# Reworking a nanobody against a bacterial cupin domain, one mutant at a time

The surface covered here is a patch of β-strands and their connecting loops on a bacterial cupin type-2 domain-containing protein. Cupins are small β-barrel proteins. The strands offer hydrophobic and aromatic side chains, while the loops around them add polar groups, exposed backbone and some charge. A binder therefore has to fill greasy spots and satisfy polar ones within a small area.

The binder is a nanobody (VHH), numbered sequentially along the chain shown, not by an antibody scheme. No binding was measured for any of this: the structures and the outcomes are all computed predictions.

Target sequence: MNQEKAATTKGLVSNFQETVNKIGTQSPRPVGLGLAHGSMYTLIYRPHNPDDQQPHEQDELYIAMSGSGTIVVDDERHPFGTGDMIFVPAHAVHRFEDFTDDLLLWVVFYGPKGGESVTPVNAEDSH

Starting nanobody: QVQLVESGGGLVQPGRSLRLSCAASGYIFDNGEMAWYRQAPGKQRELVASIINNSITSYADSVKGRFTISRDNGKNTVYLQMNSLKPEDTAVYYCNVGFGDYWGQGTQVTVSS

Predicted starting complex, target first:
């Protein structure tokens, strides 16, 4: 098996329940691997309490699939619920707090080291 | 192909520390998973620690507070700092990348009782 071929150009579906089922199988991991392509790496995450994750070098999205809670990003508290999308910029100190036991989120790491700093493509030019 | 080379194992007294290293050659995702497993004689291989994107770590309950996983993506290297070692930590320690896709040959850690 060869992980370097995961960067395929073909479309695929990463099934939510199959990905959730990877969490904790044969290990205490709080994550299941979704898909990986180029700079993009996706997981299902079930945060531990306390959530002691460290800042990372890419921008990150969370999409709450179940549950609710608070995310703290650079000391700012943001409540969220199921269906919400959360943006965490690269290097931001962040953690989930006060979250329900059923919290599950898609996680998407993407883009360049240090985060996106470019102007929006084409939409601004067409103004 | 990814090849993994572990180092840093050895014989130590209880309460001492060791630091394991594992260098990967070939392509690995910088934001992907790297992990340490161990297998003691007569036991199943178990996850000791994992790290994803330098950010999300997890540990077996038996090592929480004593072991720390870290990685240096510039060197394609993952580390396991093992403090306050106990005889129960005696095992072959394996480096793993890609949620079980690639394994090193292992390095022996022996904590004398």
């Amino acid at each position: 098996m060869n992980q370097e071929k995961a960067a395929t150009t073909k479309g695929l579906v990463s099934n939510f329940q199959e990905t959730v089922n990877k969490i904790g199988t044969q290990s205490p991991r709080p994550v299941g691997l979704g898909l990986a392509h180029g700079s993009m790496y996706t997981l299902i995450y079930r945060p531990h309490n306390p959530d002691d994750q460290q800042p990372h070098e890419q921008d990150e999205l969370y999409i709450a699939m179940s549950g609710s809670g608070t995310i703290v990003v650079d000391d700012e508290r943001h409540p969220f619920g199921t269906g919400d999308m959360i943006f965490v910029p690269a290097h931001a100190v962040h953690r989930f707090e006060d979250f329900t036991d059923d919290l599950l989120l898609w996680v998407v790491f993407y883009g360049p080291k240090g985060g996106e700093s470019v102007t929006p493509v084409n939409a601004e030019d067409s103004h | 192909q990814v090849q993994l080379v572990e180092s840093g194992g050895g014989l130590v007294q209880p309460g001492r520390s060791l630091r394991l290293s594992c260098a990967a050659s070939g392509y690995i995702f910088d934001n992907g998973e790297m992990a340490w497993y161990r297998q003691a004689p007569g036991k199943q291989r178990e996850l000791v620690a994992s790290i994803i994107n330098n950010s999300i770590t997890s540990y077996a309950d038996s090592v929480k507070g004593r072991f720390t996983i870290s990685r240096d993506n510039g060197k394609n290297t993952v580390y396991l700092q093992m403090n306050s070692l106990k005889p129960e930590d005696t095992a072959v320690y394996y480096c793993n990348v890609g949620f079980g896709d690639y394994w090193g040959q292992g390095t022996q850690v022996t904590v004398s009782s």

In the starting model, the nanobody's CDR1 lies near target residues Ala36, Ser39, Tyr41 and Gln58. CDR2 runs along Val31, Tyr41 and Leu43 and out to the loop at Gln53 to His56. CDR3 places Phe99 against Arg29, Val31 and Leu33. Each mutant below was built on the template, meaning the best design so far, and compared with it.

## 1. N54D

The first mutant carried N54D, a substitution in CDR2. It was predicted to be harmful, and the template stayed as it was. Asn54 of the binder had made only light contact with target Gln54 and Pro55. The model gave no dependable placement for Asp54, so there are no new contacts to compare. The substitution swaps a neutral side chain for a negative one close to a loop that also contains target Glu57, so charge repulsion is a plausible reason, though only an inference.

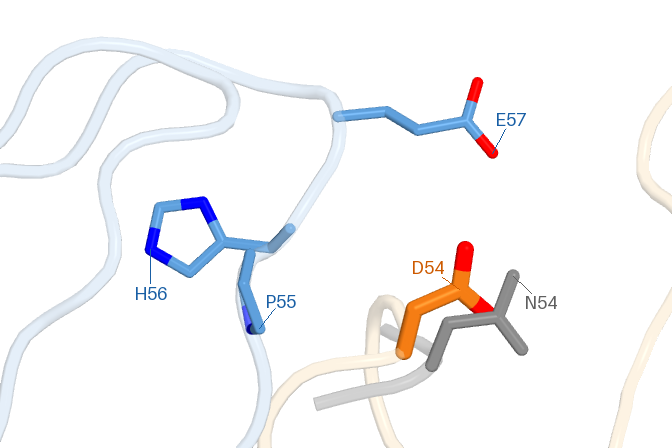
Close-up of N54D, with the old side chain in gray, the new one in orange and target residues Pro55, His56 and Glu57 in blue. Dashes in these pictures mark polar contacts in a single prediction; the text counts only contacts that most of the models share.

## 2. Y59R and G98A

This mutant combined Y59R, at the end of CDR2, with G98A, at the start of CDR3. The pair was computed to be strongly unfavorable, and neither substitution was kept. In the template, Tyr59 grazed target Pro28 and Gly98 grazed target Gln3. Neither replacement could be placed reliably. Arg59 gives up an aromatic ring beside a proline, which may have cost something, but the pair cannot show which substitution did the damage.

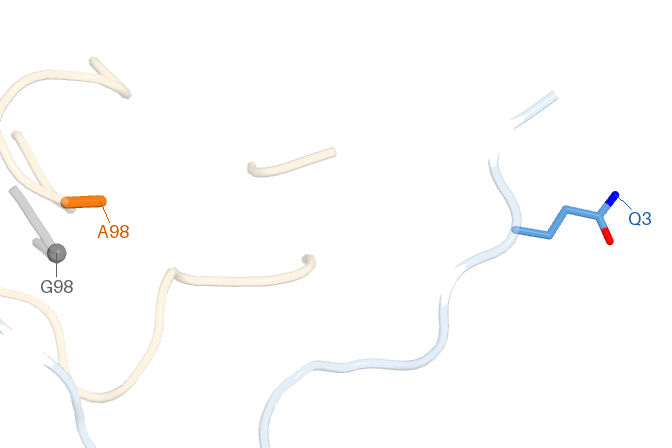
Close-up of G98A beside target residue Gln3.

## 3. S55T and Y102Q

Here S55T in CDR2 was joined by Y102Q in CDR3. Predicted affinity decreased by a large margin, so the template was unchanged. Ser55 was a busy residue: it hydrogen-bonded to target Gln53, bonded to Gln54 through both its side chain and its backbone, and sat against His56. Tyr102 had no lasting contact with the target. The mutant's pose was too uncertain to show what replaced those bonds. Threonine keeps the hydroxyl but adds a methyl group, and that extra bulk may not suit such a closely engaged spot. The part played by Y102Q remains unknown.

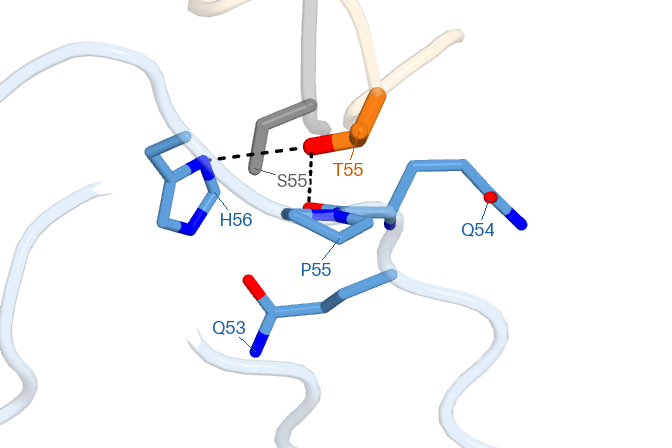
Close-up of S55T near target residues Gln53, Gln54, Pro55 and His56.

## 4. T57I and D101E

The next mutant paired T57I in CDR2 with D101E in CDR3. Together they were predicted to be helpful, and both were carried forward into the template. The contacts do not explain why. Position 57 had no lasting contact with the target before or after, and Glu101 lost the contact that Asp101 had made with target Gln3. What can be said is that D101E kept the negative charge while lengthening the side chain, and that T57I exchanged a polar side chain for a hydrophobic one. The gain belongs to the pair, since neither was tried alone.

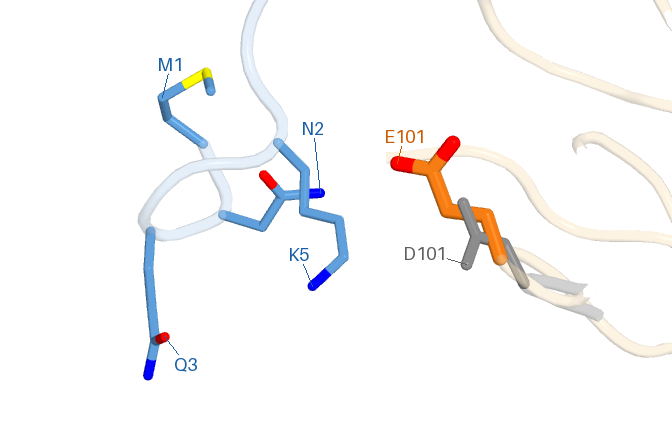
Close-up of D101E near target residues Met1, Asn2, Gln3 and Lys5.

## 5. Y59I and F99R

On the updated template, Y59I in CDR2 was combined with F99R in CDR3. This mutant was computed to be highly unfavorable, and the template did not change. Tyr59 still only skimmed target Pro28, whereas Phe99 lay against target Arg29, Val31, Leu33 and Leu43. No trustworthy pose emerged for the replacements. Arg99 would bring a positive charge to a largely hydrophobic site that also holds a target arginine, a likely mismatch. Even so, Y59I was present too, and its share cannot be separated.

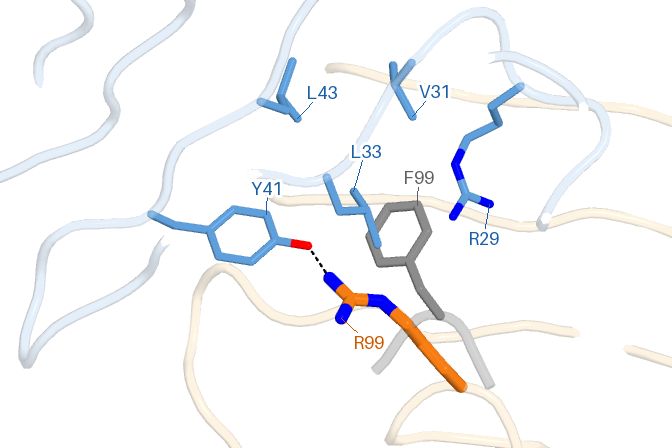
Close-up of F99R near target residues Arg29, Val31, Leu33, Tyr41 and Leu43.

## 6. N54I and S55T

Two neighbors in CDR2 changed together in this mutant, N54I and S55T. The combination was predicted to be very harmful, leaving the template in place. Asn54 had only light contact with target Gln54 and Pro55, while Ser55 again supplied the hydrogen bonds to Gln53 and Gln54 and the contact with His56. The model could not settle on a position for either new side chain. As with the earlier S55T mutant, the added methyl group may disturb that bonding, but N54I also put a hydrophobic side chain where a polar one had been, so the blame stays shared.

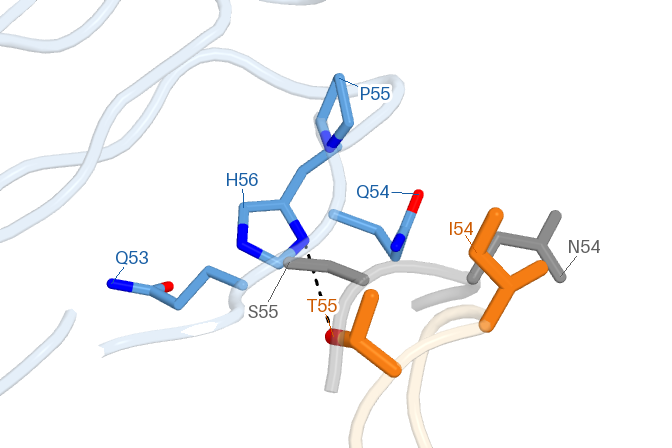
Close-up of S55T and N54I near target residues Gln53, Gln54, Pro55 and His56.

## 7. I52F and S58Y

I52F and S58Y, both in CDR2, made up this mutant. Predicted affinity decreased sharply, and neither substitution was retained. Ile52 had been lightly in touch with target Val31, Tyr41 and Leu43. Ser58 hydrogen-bonded to the backbone of target Pro28 and rested against target Arg29. With no reliable pose for the mutant, the fate of these contacts is unknown. Both replacements are much larger than the originals, so crowding is a reasonable inference, but the two effects cannot be told apart.

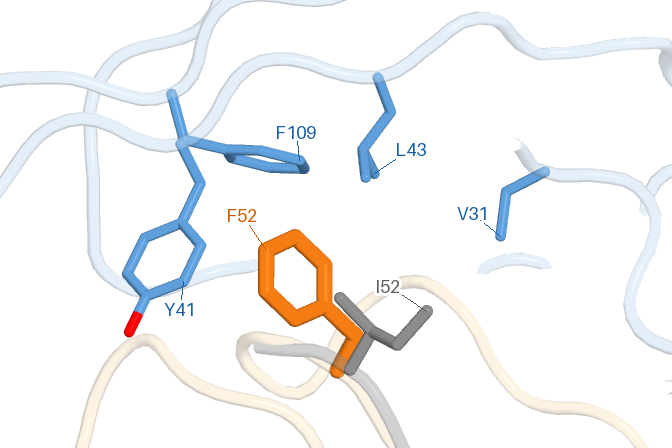
Close-up of I52F near target residues Val31, Tyr41, Leu43 and Phe109.

## 8. N31G

This mutant carried a single CDR1 substitution, N31G. It was computed to be unfavorable, and Asn31 stayed in the template. Asn31 had hydrogen-bonded to the backbone of target Ser39 and to Gln58, while also resting against Tyr41 and Gln58. Gly31 kept only faint contact with the latter two. Binder Phe29 shifted from target Ala36 toward Ser39 and Gln58, which evidently did not compensate. Glycine has no side chain with which to make the lost hydrogen bonds, the likeliest reason for the drop.

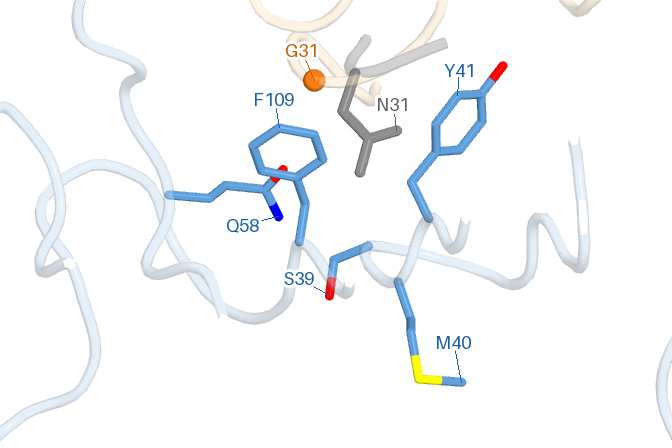
Close-up of N31G near target residues Ser39, Met40, Tyr41, Gln58 and Phe109.

## 9. E101Q

In CDR3, E101Q was tested by itself. The substitution was predicted to be severely harmful, so Glu101 remained. The contacts offer no explanation: Glu101 had no lasting contact with the target, and Gln101 could not be placed with confidence. The two side chains are close in size, and the clear difference is the lost negative charge. That points to charge mattering here, perhaps at longer range, but this is a tentative reading.

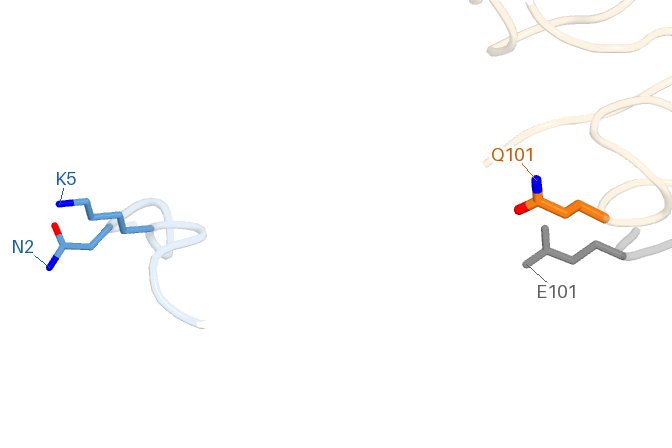
Close-up of E101Q near target residues Asn2 and Lys5.

## 10. N54D and E101D

N54D returned in this mutant, now on the newer template and alongside E101D, which restored the starting residue in CDR3. The pair was computed to be unfavorable, and the template held. This time the pose could be read. Asp54 sat close to target Glu57, and two negative charges in proximity should repel, a probable contributor. Asn31 also lost its hydrogen bond to the backbone of Ser39. Binder Asn73 gained a bond to Glu57, and Ile52 gained contact with Tyr41, without rescuing the design. Residue 101 had no lasting contact either way, so the effect of E101D is unresolved.

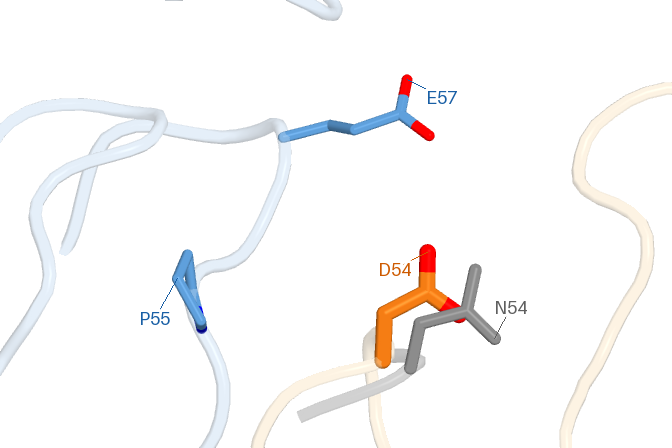
Close-up of N54D near target residues Pro55 and Glu57.

## 11. F29R

The only substitution in this mutant was F29R, in CDR1. Predicted affinity increased, and Arg29 joined T57I and D101E in the template. Phe29 had lain against target Ala36 and Tyr41. Arg29 kept both contacts and added a hydrogen bond from its side chain to the backbone of target Gly38. An arginine can lay its long carbon chain along a surface and still offer a polar tip, so the additional bond is a sensible explanation for the gain.

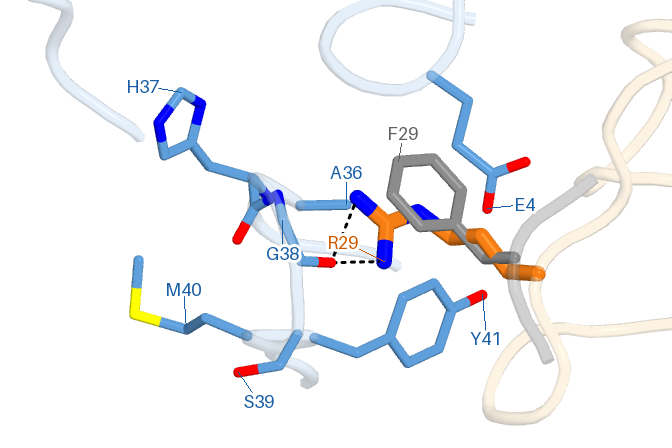
Close-up of F29R near target residues Glu4, Ala36, His37, Gly38, Ser39, Met40 and Tyr41.

## 12. I52A

I52A shortened one CDR2 side chain and altered nothing else. It was predicted to be very harmful, and Ile52 was kept. In the current template, Ile52 lay against target Val31. Ala52 had no dependable pose, so its contacts are unknown. Alanine is hydrophobic too but much smaller, and would probably leave part of the space beside Val31 unfilled.

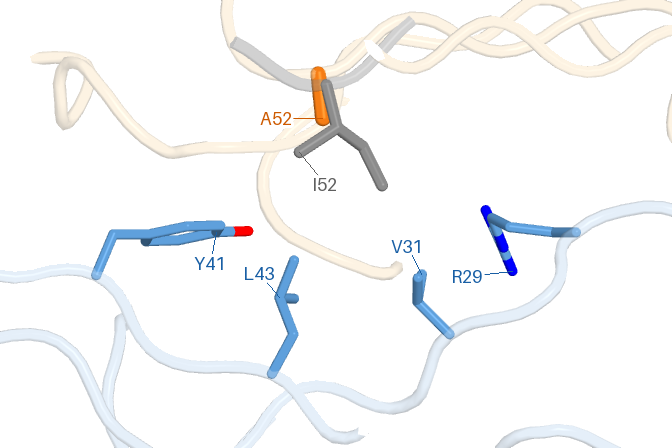
Close-up of I52A, laid onto the earlier design's pose, near target residues Arg29, Val31, Tyr41 and Leu43.

## 13. R29H

The recently introduced CDR1 arginine was replaced here through R29H. This substitution was computed to be strongly unfavorable, and Arg29 stayed. The arginine had touched target Ala36 and Tyr41 and hydrogen-bonded to the backbone of Gly38. Histidine could not be placed reliably. It can form hydrogen bonds, but it is shorter and usually uncharged near neutral pH, so it may fail to reach Gly38.

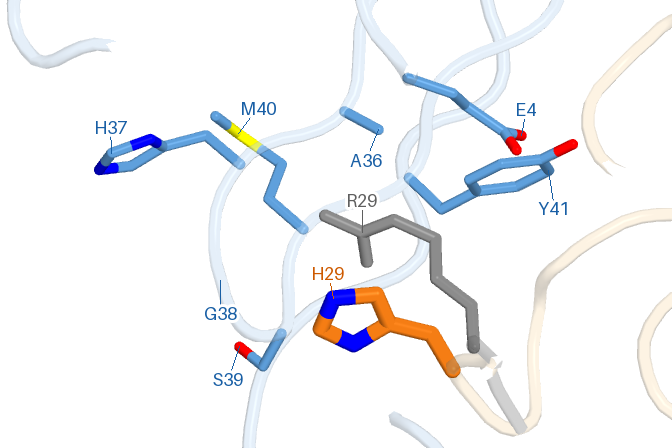
Close-up of R29H, laid onto the earlier design's pose, near target residues Glu4, Ala36, His37, Gly38, Ser39, Met40 and Tyr41.

## 14. N31Y

At CDR1 position 31, N31Y was tried as a single substitution. Predicted affinity decreased greatly, and Asn31 was retained. Tyr31 swapped the hydrogen bonds to the Ser39 backbone and Gln58 for one to target Glu57, and rested against Glu57, Gln58 and Lys113. Binder Asn53 picked up a bond to Gln58 and Phe99 touched Tyr41, but Arg29 lost Ala36. Tyrosine is far bulkier than asparagine, which may be why the original bonding was displaced. N31G had lost the same two bonds.

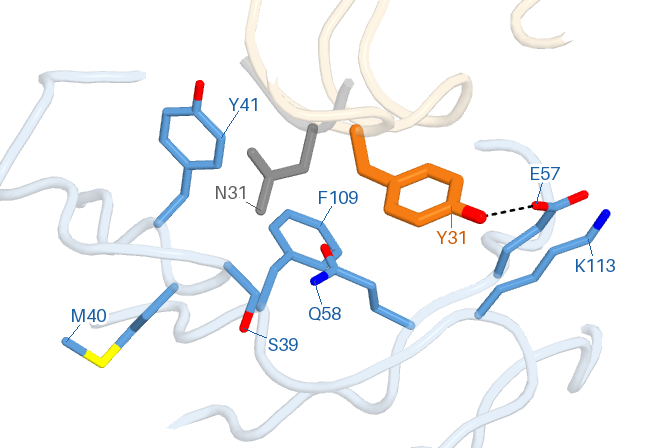
Close-up of N31Y near target residues Ser39, Met40, Tyr41, Glu57, Gln58, Phe109 and Lys113.

## 15. I52L

This mutant carried I52L alone, a subtle CDR2 substitution. It was predicted to be very harmful all the same, and the template was not altered. Ile52 touched target Val31, while Leu52 had no trustworthy pose. Leucine and isoleucine match in size and greasiness and differ in where they branch. Side-chain shape therefore seems to matter at this position, an inference that also sits comfortably with the I52A result.

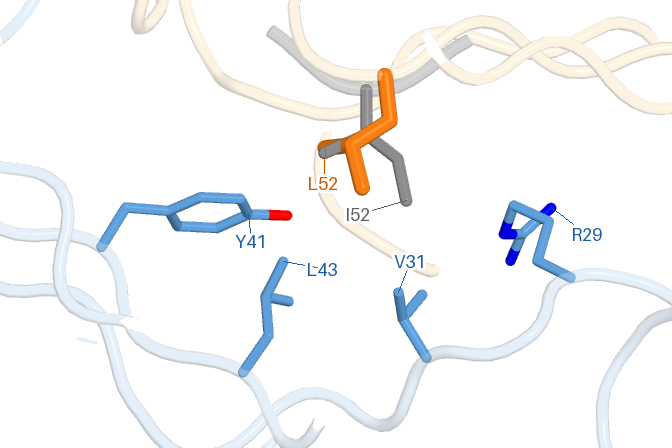
Close-up of I52L near target residues Arg29, Val31, Tyr41 and Leu43.

## 16. E33D and I52L

I52L appeared again, this time with E33D in CDR1. The pair was computed to be highly unfavorable, and neither substitution entered the template. Asp33 preserved the salt bridge to target Arg29 and the backbone hydrogen bond to Tyr41. Leu52 moved off Val31 and onto Tyr41 and Leu43. Elsewhere, binder Ser50 gained a hydrogen bond to Arg29, Asn53 met His56 and Phe99 met Tyr41. So many surviving and added contacts do not account for the large drop. The lost contact with Val31 may be part of it, and I52L was already harmful alone in the predictions.

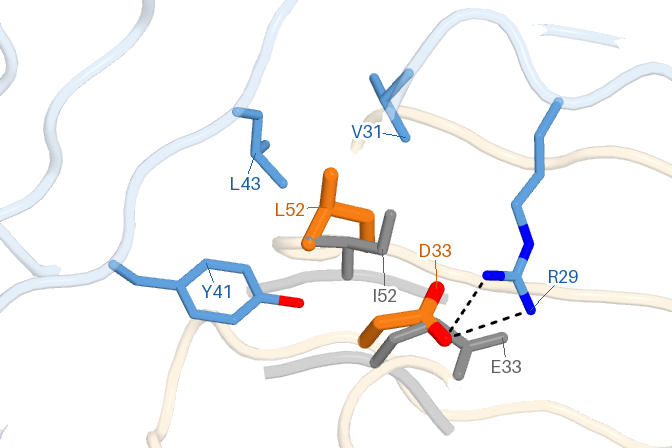
Close-up of I52L and E33D near target residues Arg29, Val31, Tyr41 and Leu43.

## The overall best design

The best design carries F29R, T57I and D101E, and its predicted affinity is far higher than that of the starting nanobody. Its modelled interface is only moderately certain.

Final nanobody: QVQLVESGGGLVQPGRSLRLSCAASGYIRDNGEMAWYRQAPGKQRELVASIINNSIISYADSVKGRFTISRDNGKNTVYLQMNSLKPEDTAVYYCNVGFGEYWGQGTQVTVSS

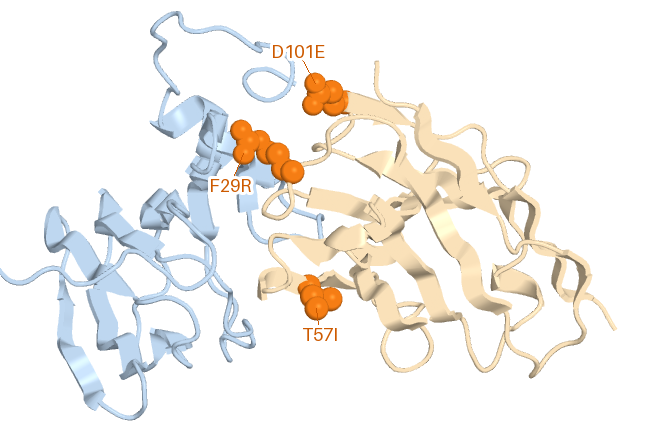
The whole final complex, with the target in pale blue, the binder in pale orange and the side chains that differ from the start as orange spheres.

## What this target wants from a binder

The predictions favor a CDR1 that is polar but still makes close contact. Position 29 suits a long, positively charged side chain that can lie along target Ala36 and Tyr41 and reach the Gly38 backbone; Phe and His both fared worse. Position 31 favors Asn, which bonds to the Ser39 backbone and Gln58, over Gly or Tyr. Glu33 pairs with target Arg29, and its replacement was never tested alone.

In CDR2, position 52 calls for Ile beside Val31. Ala and Leu each failed alone in the predictions, and Phe failed in a pair. Ser55 appears worth keeping for its bonds to Gln54, though Thr was only tried in combinations. At position 54, a negative charge near Glu57 is best avoided. Ile57 came with a gain, but shared it with Glu101.

In CDR3, a hydrophobic aromatic such as Phe99 suits Arg29, Val31, Leu33 and Leu43; Arg there looked poor, with the caveat that Y59I accompanied it. Position 101 seems to need a negative charge, for reasons the contacts do not reveal, and the choice between Asp and Glu remains open.